The target is a bacterial thiol-disulfide oxidoreductase, or possibly one domain of it. Its site is a broad, mostly helical surface rich in aromatic and aliphatic side chains, and the binder is a 92-residue minibinder that meets it with helices 1 and 3. Every structure and outcome here is computed, and none is measured.

Target sequence: MNNFDKRPLLIYDGECQFCIKWANKFKISTGDHVTFIPLQNIPLDFSYVTRAACLKSVHFINIDDKTSKGAEAIFQLFYSSNKARIFFILYKWIPPFRFISELIYSWIARNRHLFS

Starting binder: DKRKKKVKQLKDFIKSLKIILKYFKKEAKNKGKSKKKKKIIKKIIKIIKKLIKLAKKLRKLVKGKNDKKDIKKQFKKLMFEAFKFFLLMIDL

A model of the two together, with the target as the first chain:
């Protein structure tokens, strides 16, 4: 069984140092509950997400094979890691929280040089 | 208008942060949590209070038609604090 077949799965940019640092900290924190794989290691014909989409944002594939990206993926990771369920609940039910959370994610991702 | 929509969105976001604050205040009193986790949760509570303060100030600047430079500076402060919060969540 290849790592990209495991669930839950988090897909990050393995050539982005900022992304690698966060992913490594998550790996330590989540143990074996979540598989972390760089987008460079997914097959080119991967049916769930494209490499192009994964370059734009982190992706999370849950145990039911449903995908999420950006802030939603982070909140799914928090939920799956038993850290806090409240973020995904608010994301799901409160549109202004959803919108602003994705704005925060997008801004930090575009400006990652300020954080590394 | 566009400004009024942004002010409304910030108001509702602040309400969501207050809900998250209540959640972690309850978690800090949870006797099933380790001393180490409670210490991290107390730091999270402090950061959420600061996030609310920064978001309220951003809402005021947007509402008051303040200079875009001041609004961007305040937005950047909010983003850095949000990143610190994220790092604490990883450690939780």
């Amino acid at each position: 069984m290849n790592n990209f077949d495991k669930r839950p799965l988090l897909i990050y940019d393995g050539e982005c140092q900022f992304c690698i640092k966060w992913a490594n900290k998550f790996k330590i924190s989540t143990g074996d509950h979540v598989t972390f794989i760089p987008l460079q290691n997914i097959p080119l014909d991967f049916s769930y997400v494209t490499r192009a989409a994964c370059l734009k944002s982190v992706h999370f594939i849950n145990i039911d094979d449903k995908t999420s990206k950006g802030a939603e993926a982070i909140f799914q990771l928090f939920y799956s890691s038993n850290k806090a369920r409240i973020f995904f609940i608010l994301y799901k039910w409160i549109p202004p929280f959803r919108f602003i959370s994705e704005l925060i994610y997008s801004w930090i991702a575009r400006n990652r040089h300020l954080f590394s | 208008d566009k400004r009024k929509k942004k002010v409304k969105q910030l108001k509702d976001f602040i309400k969501s942060l207050k809900i998250i604050l209540k959640y972690f205040k309850k978690e800090a009193k949870n006797k099933g949590k380790s001393k180490k986790k409670k210490k991290i949760i107390k730091k999270i509570i402090k950061i959420i209070k600061k996030l609310i303060k920064l978001a309220k100030k951003l809402r005021k600047l947007v509402k008051g038609k303040n200079d875009k430079k001041d609004i961007k500076k305040q937005f950047k402060k909010l983003m850095f604090e949000a990143f610190k919060f994220f790092l604490l969540m990883i450690d939780l």

Binder helix 1 lies along target I86, F87, L90 and the stretch from P96 to I100. Helix 3 runs from target W107, L114 and F115 across F18 and W22 to F78 and K83. Each trial makes one mutation in the baseline, the best design so far, which is initially the starting binder. A mutation is carried forward only if it improves on the baseline.

## Trial 1: F13Q

Binder F13, in helix 1, rests against target F97 and I100. The F13Q variant is predicted to bind the target far less tightly than the baseline.

Q13 hydrogen-bonds to the backbone of target P96 and touches P96 and I100, but not F97. The binder shifts, with helix 3 gaining contacts while binder S16, I19 and I20 each lose some. A hydrogen bond is probably poor compensation for a ring buried on this hydrophobic patch.

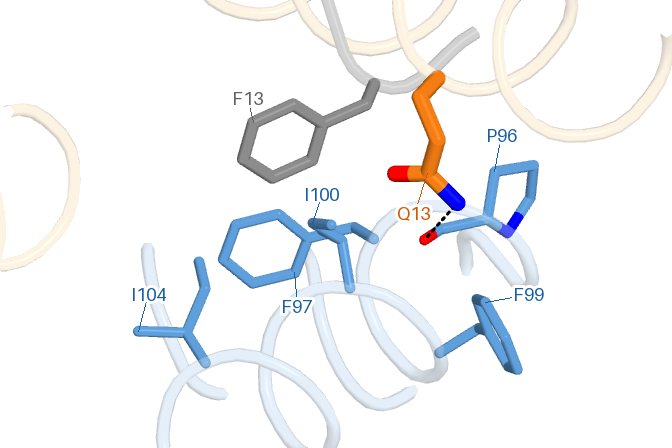
F13Q near target P96, F97 and I100, with the old side chain in gray, the new one in orange and target residues in blue. Dashes in these pictures mark polar contacts in a single prediction; the description keeps to bonds found in a majority of the models.

## Trial 2: A82F

Binder A82, in helix 3, only grazes target I104. Predicted affinity for the A82F variant goes down sharply.

F82 makes fuller contact with I104, so the contacts alone do not explain the loss. The space between the helix and the target may be too tight for a ring.

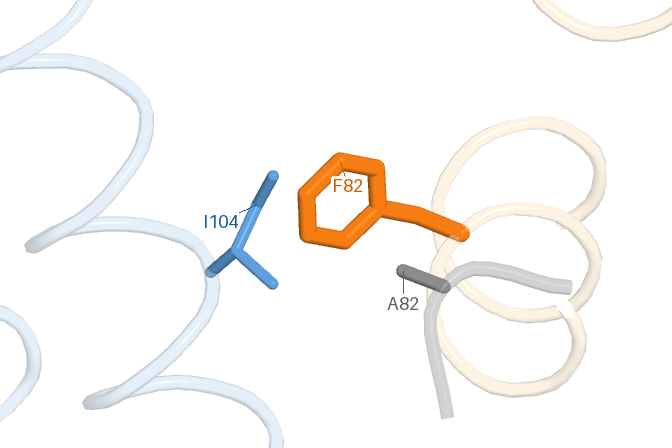
A82F beside target I104.

## Trial 3: Y23L

Binder Y23, in helix 1, lies against target A84 and I86. The Y23L variant's computed affinity is much lower than the baseline's.

The variant has no reliable modelled placement, so its contacts cannot be read. Branched leucine may be a poor substitute for a flat ring with a polar group.

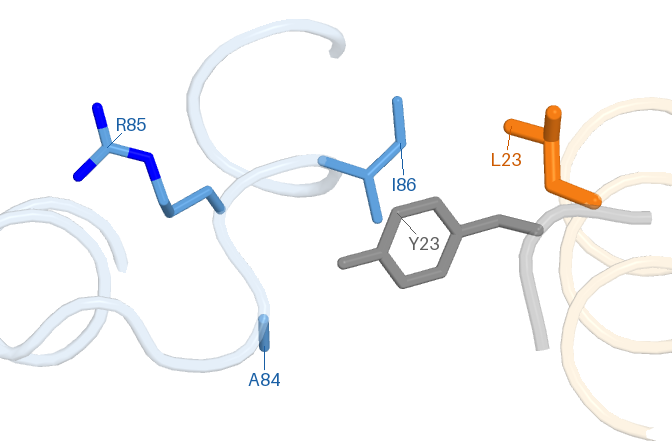
Y23L with target A84, R85 and I86.

## Trial 4: F80S

Binder F80, in helix 3, covers target L114 and F115. Set against the baseline, the F80S variant is far inferior in predicted binding.

How this variant sits on the target is uncertain. Serine is small and polar, and likely leaves these hydrophobic residues uncovered.

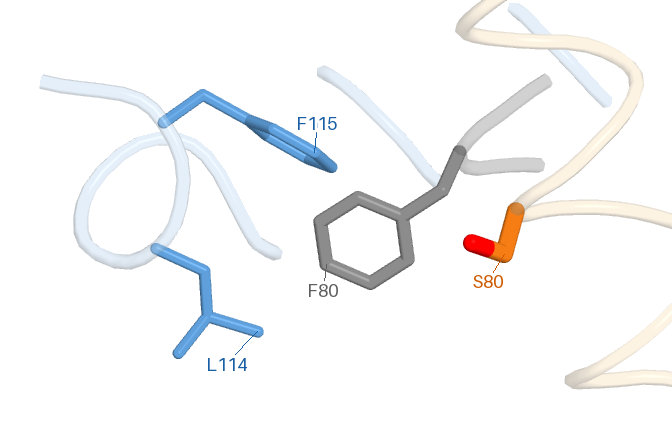
F80S next to target L114 and F115.

## Trial 5: Y23H

Y23H puts histidine in place of the binder tyrosine that touches target A84 and I86. The variant is predicted to bind more tightly than the baseline, and it becomes the new baseline.

H23 keeps I86 and gives up A84, while binder Q9 picks up target P96. Histidine is still flat and partly polar, and its smaller ring may let helix 1 settle more comfortably.

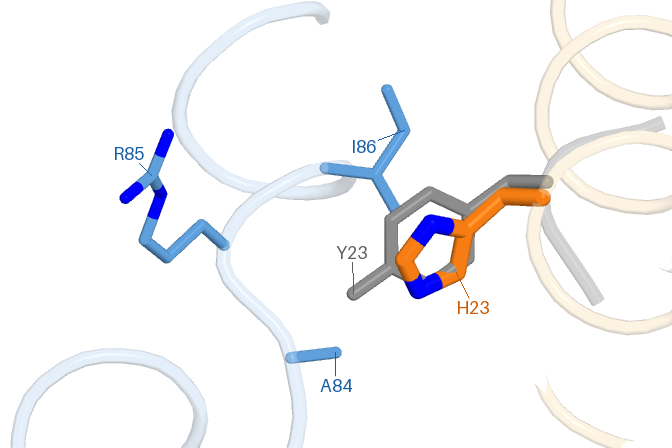
Y23H with target A84, R85 and I86.

## Trial 6: H23M

Binder H23 now touches target I86. Predicted affinity for the H23M variant falls steeply.

No dependable arrangement of the complex emerges. Methionine and leucine could both offer I86 a hydrophobic partner, yet both fare badly, which suggests that this position needs a ring, some polarity, or both.

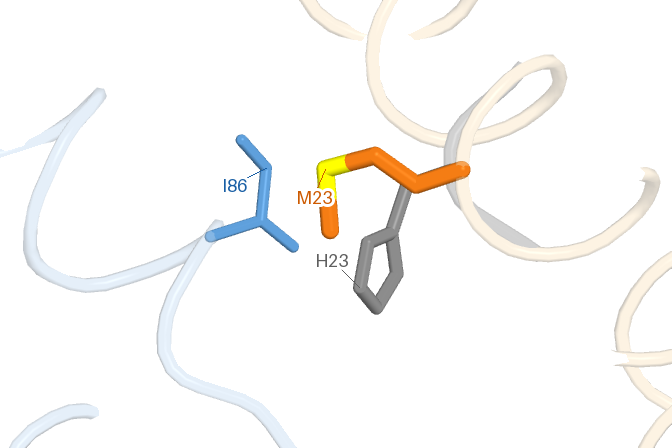
H23M near target I86, with the variant laid onto the earlier design's pose.

## Trial 7: D91E

Binder D91, at the end of helix 3, brushes target K25 and K83. The D91E variant's modelled affinity is lower than the baseline's.

E91 stays just as marginal to both lysines, and the contacts leave the drop unexplained. The charge is unchanged, and the extra reach yields no salt bridge.

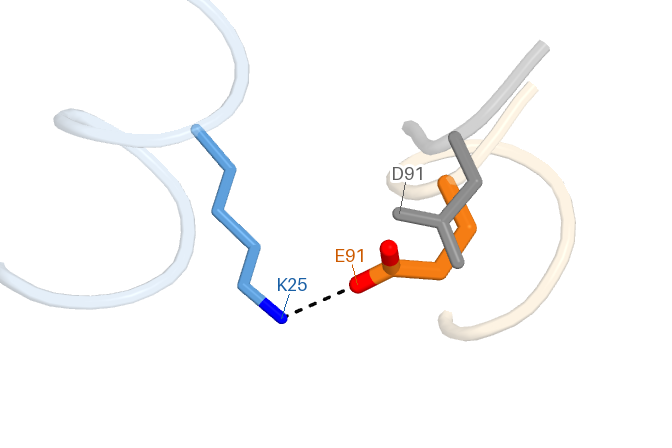
D91E near target K25.

## Trial 8: I20K

Binder I20, in helix 1, nestles among target I86, F87, L90 and F97. Compared with the baseline, the I20K variant is predicted to be a far weaker binder.

The variant cannot be placed with confidence. In the baseline's arrangement, lysine would bring a charge into a wholly hydrophobic cluster, and the cost of stripping away its water is the likely problem.

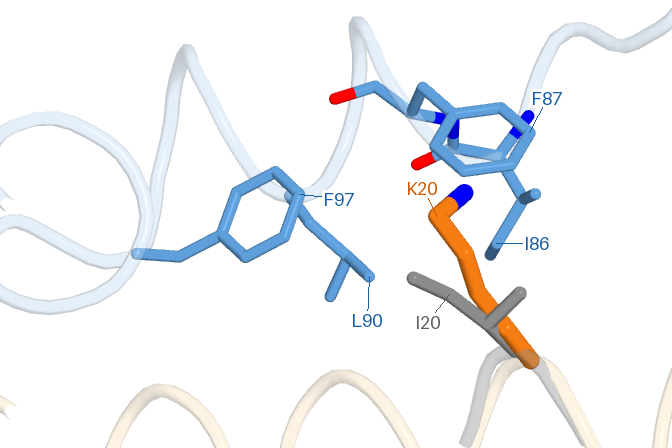
I20K among target I86, F87, L90 and F97, with the variant laid onto the earlier design's pose.

## Trial 9: F24Y

Binder F24, in helix 1, leans on target F87. The F24Y variant is expected to bind about as tightly as the baseline, which therefore stands.

Y24 keeps the contact with F87. Binder I19, I20 and H23 lose target I86, and binder A82 gains target I104, with little net effect. The ring appears to do the work, and the hydroxyl is tolerated.

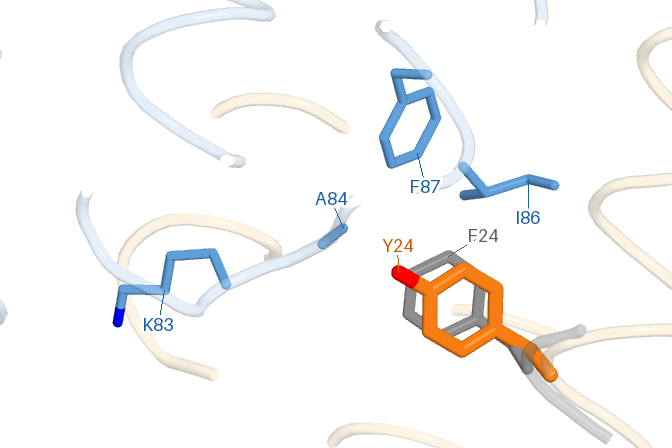
F24Y with target K83, A84, I86 and F87.

## Trial 10: F83D

Binder F83, in helix 3, sits among target F18, I108 and F115. Predicted affinity for the F83D variant goes down.

D83 reaches only F115, and binder Q9 and I19 lose target P96 and I86, respectively. A short, charged side chain probably leaves this hydrophobic pocket underfilled.

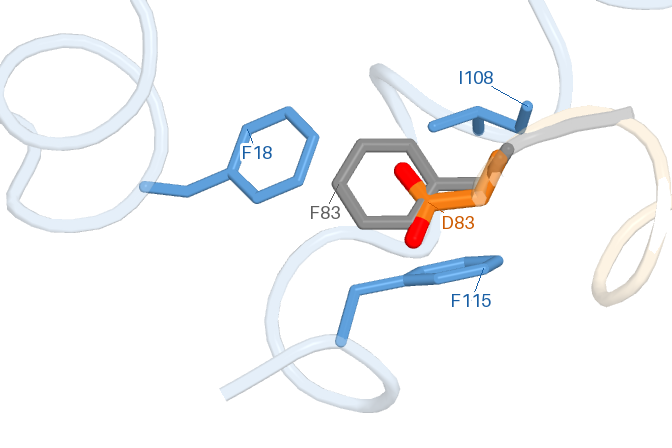
F83D among target F18, I108 and F115.

## Trial 11: F80I

F80I replaces the binder ring that covers target L114 and F115 with a branched side chain. The variant's computed affinity is about the same as the baseline's, so F80 stays.

I80 holds F115 but no longer reaches L114. Read alongside F80S, this suggests that the position needs hydrophobic bulk, though not necessarily a ring.

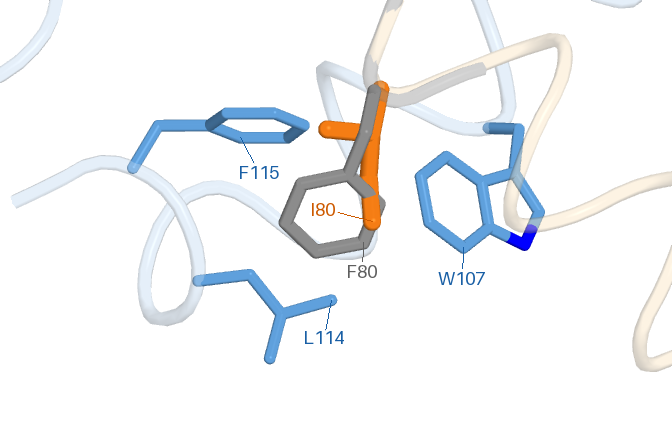
F80I with target W107, L114 and F115.

## Trial 12: F75K

Binder F75, in helix 3, lies against target W107. Set against the baseline, the F75K variant is inferior in predicted binding.

K75 finds no lasting partner on the target, and binder F80 loses target L114. Lysine can lie across a tryptophan face, but here it apparently cannot replace the contact between rings.

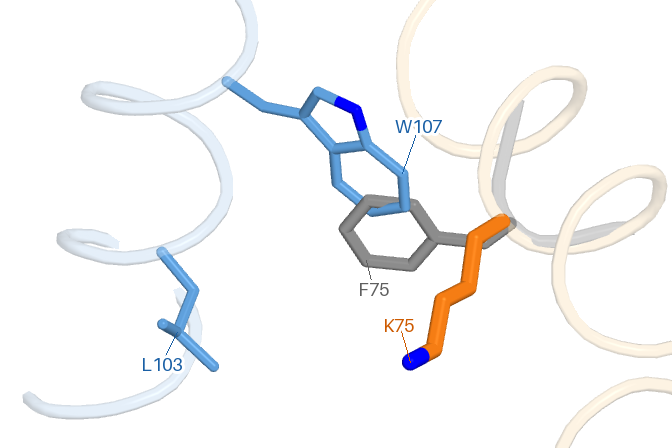
F75K near target L103 and W107.

## Trial 13: F83L

F83L puts leucine in place of the binder phenylalanine that meets target F18, I108 and F115. The variant is predicted to bind far less tightly than the baseline.

L83 touches the same residues, so the contacts do not account for so large a loss. Binder F80 trades target L114 for W107, A82 gains target I104, and Q9 loses target P96. The pocket may prefer a flat ring, although that leaves open why leucine fares worse than aspartate.

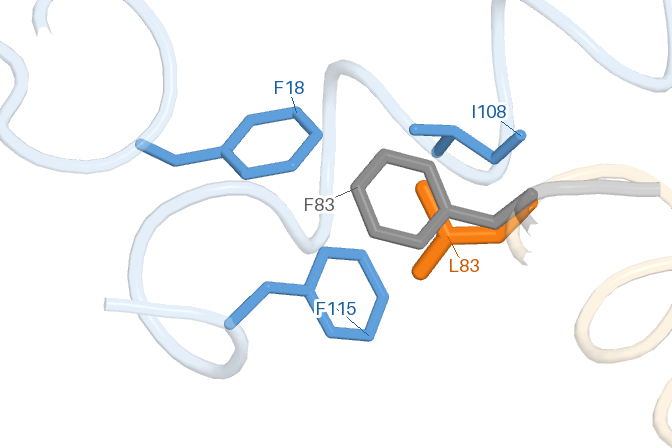
F83L among target F18, I108 and F115.

## Trial 14: L87E

Binder L87, in helix 3, has no persistent contact with the target. Predicted affinity for the L87E variant goes up, and it becomes the baseline, with H23 retained.

E87 has no persistent contact either, and binder I19 loses target I86, so the contacts offer no explanation. Glutamate may suit a solvent-exposed position better than leucine, or add a long-range attraction between this lysine-rich binder and the positively charged side chains near the site.

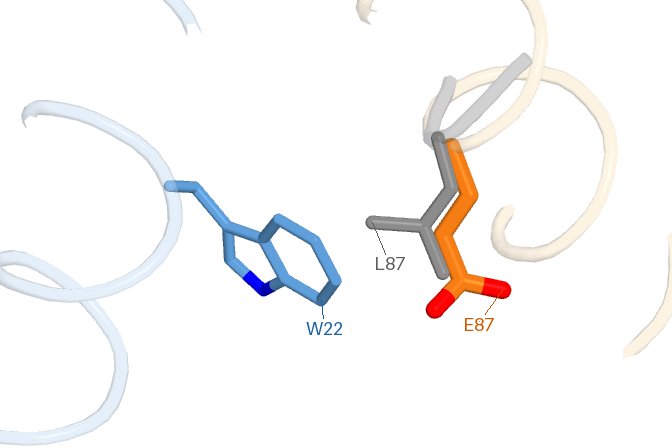
L87E near target W22.

## Trial 15: M89L

Binder M89, late in helix 3, touches target F78 and F87, and its backbone hydrogen-bonds to target K83. The M89L variant's modelled affinity is lower than the baseline's.

L89 keeps both rings but loses the hydrogen bond. Binder I90 also loses target W22, and Q9 loses target P96. Flexible, unbranched methionine may fit against the rings in a way that leaves the backbone better placed.

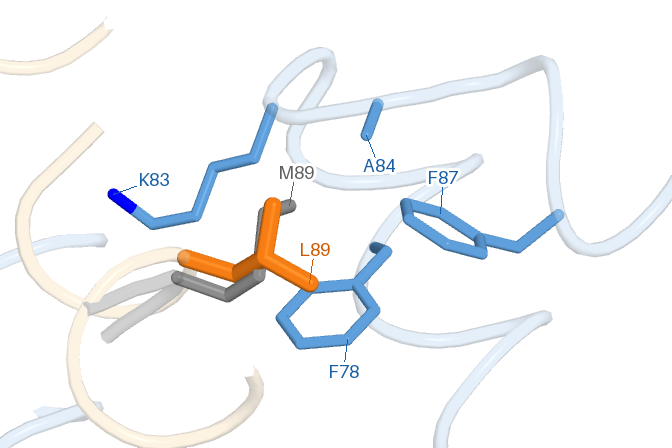
M89L with target F78, K83, A84 and F87.

## Trial 16: F83H

F83H gives the binder a smaller, more polar ring where F83 contacts target F18, I108 and F115. In predicted binding the variant is roughly indistinguishable from the baseline, and it is not carried forward.

H83 keeps F18 and F115 but not I108. Binder I19 regains target I86, and binder E87 forms a salt bridge with target K25. Since histidine holds up where leucine does not, ring shape seems to matter more here than hydrophobicity.

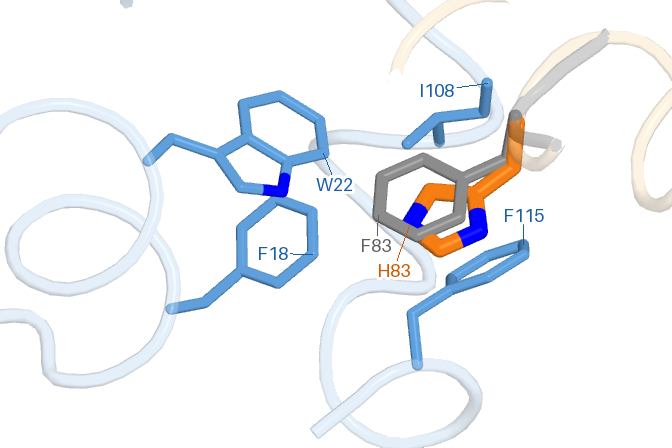
F83H with target F18, W22, I108 and F115.

## Trial 17: F83Y

F83Y adds a hydroxyl to the binder ring lying among target F18, I108 and F115. The variant is predicted to bind about as tightly as the baseline, so F83 remains.

Y83 keeps all of these partners, and binder I19 regains target I86. This fits a pocket that accepts various aromatic rings, with no evident benefit from the hydroxyl.

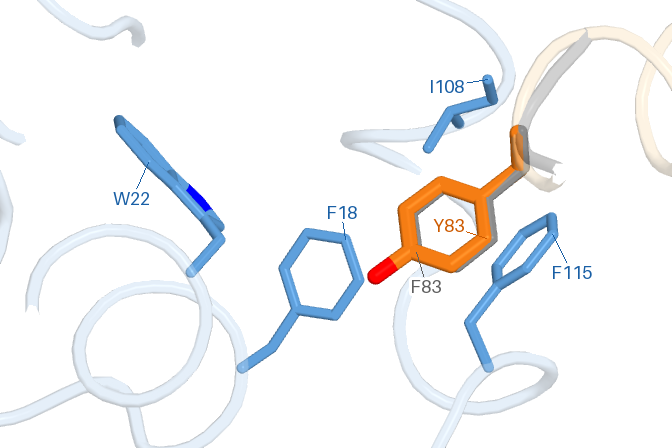
F83Y with target F18, W22, I108 and F115.

## The best design

The best design carries Y23H and L87E. Its predicted binding is far better than the starting binder's, and its interface is modelled with confidence.

Final binder: DKRKKKVKQLKDFIKSLKIILKHFKKEAKNKGKSKKKKKIIKKIIKIIKKLIKLAKKLRKLVKGKNDKKDIKKQFKKLMFEAFKFFELMIDL

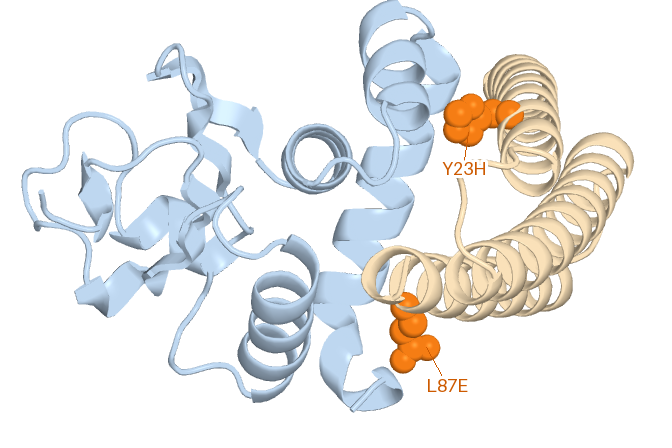
The whole final complex, with the target in pale blue, the binder in pale orange and the side chains that differ from the start as orange spheres.

## What this target wants

The predictions favor a largely hydrophobic face spread across two binder helices. On helix 1, they favor F13 against target F97 and I100, I20 in the cluster around target F87, and phenylalanine or tyrosine at position 24. At position 23, beside target I86, histidine does best, followed by tyrosine, with leucine and methionine far behind.

On helix 3, they favor F75 against target W107, a bulky hydrophobe such as phenylalanine or isoleucine at position 80, and an aromatic ring at position 83 between target F18 and F115. Alanine is preferred to phenylalanine at 82, methionine to leucine at 89, and aspartate to glutamate at 91. Position 87 lies outside the packed face and does better with glutamate than leucine. Binder M79, F85, F86 and I90 also contact the hydrophobic surface, but their preferences are untested.

The changes to avoid, according to the predictions, are charged or small polar side chains in the hydrophobic contacts, aliphatic replacements for the rings at 23 and 83, and a large ring at 82. Keeping or adding contacts is not enough to ensure good predicted binding, as F83L and A82F show.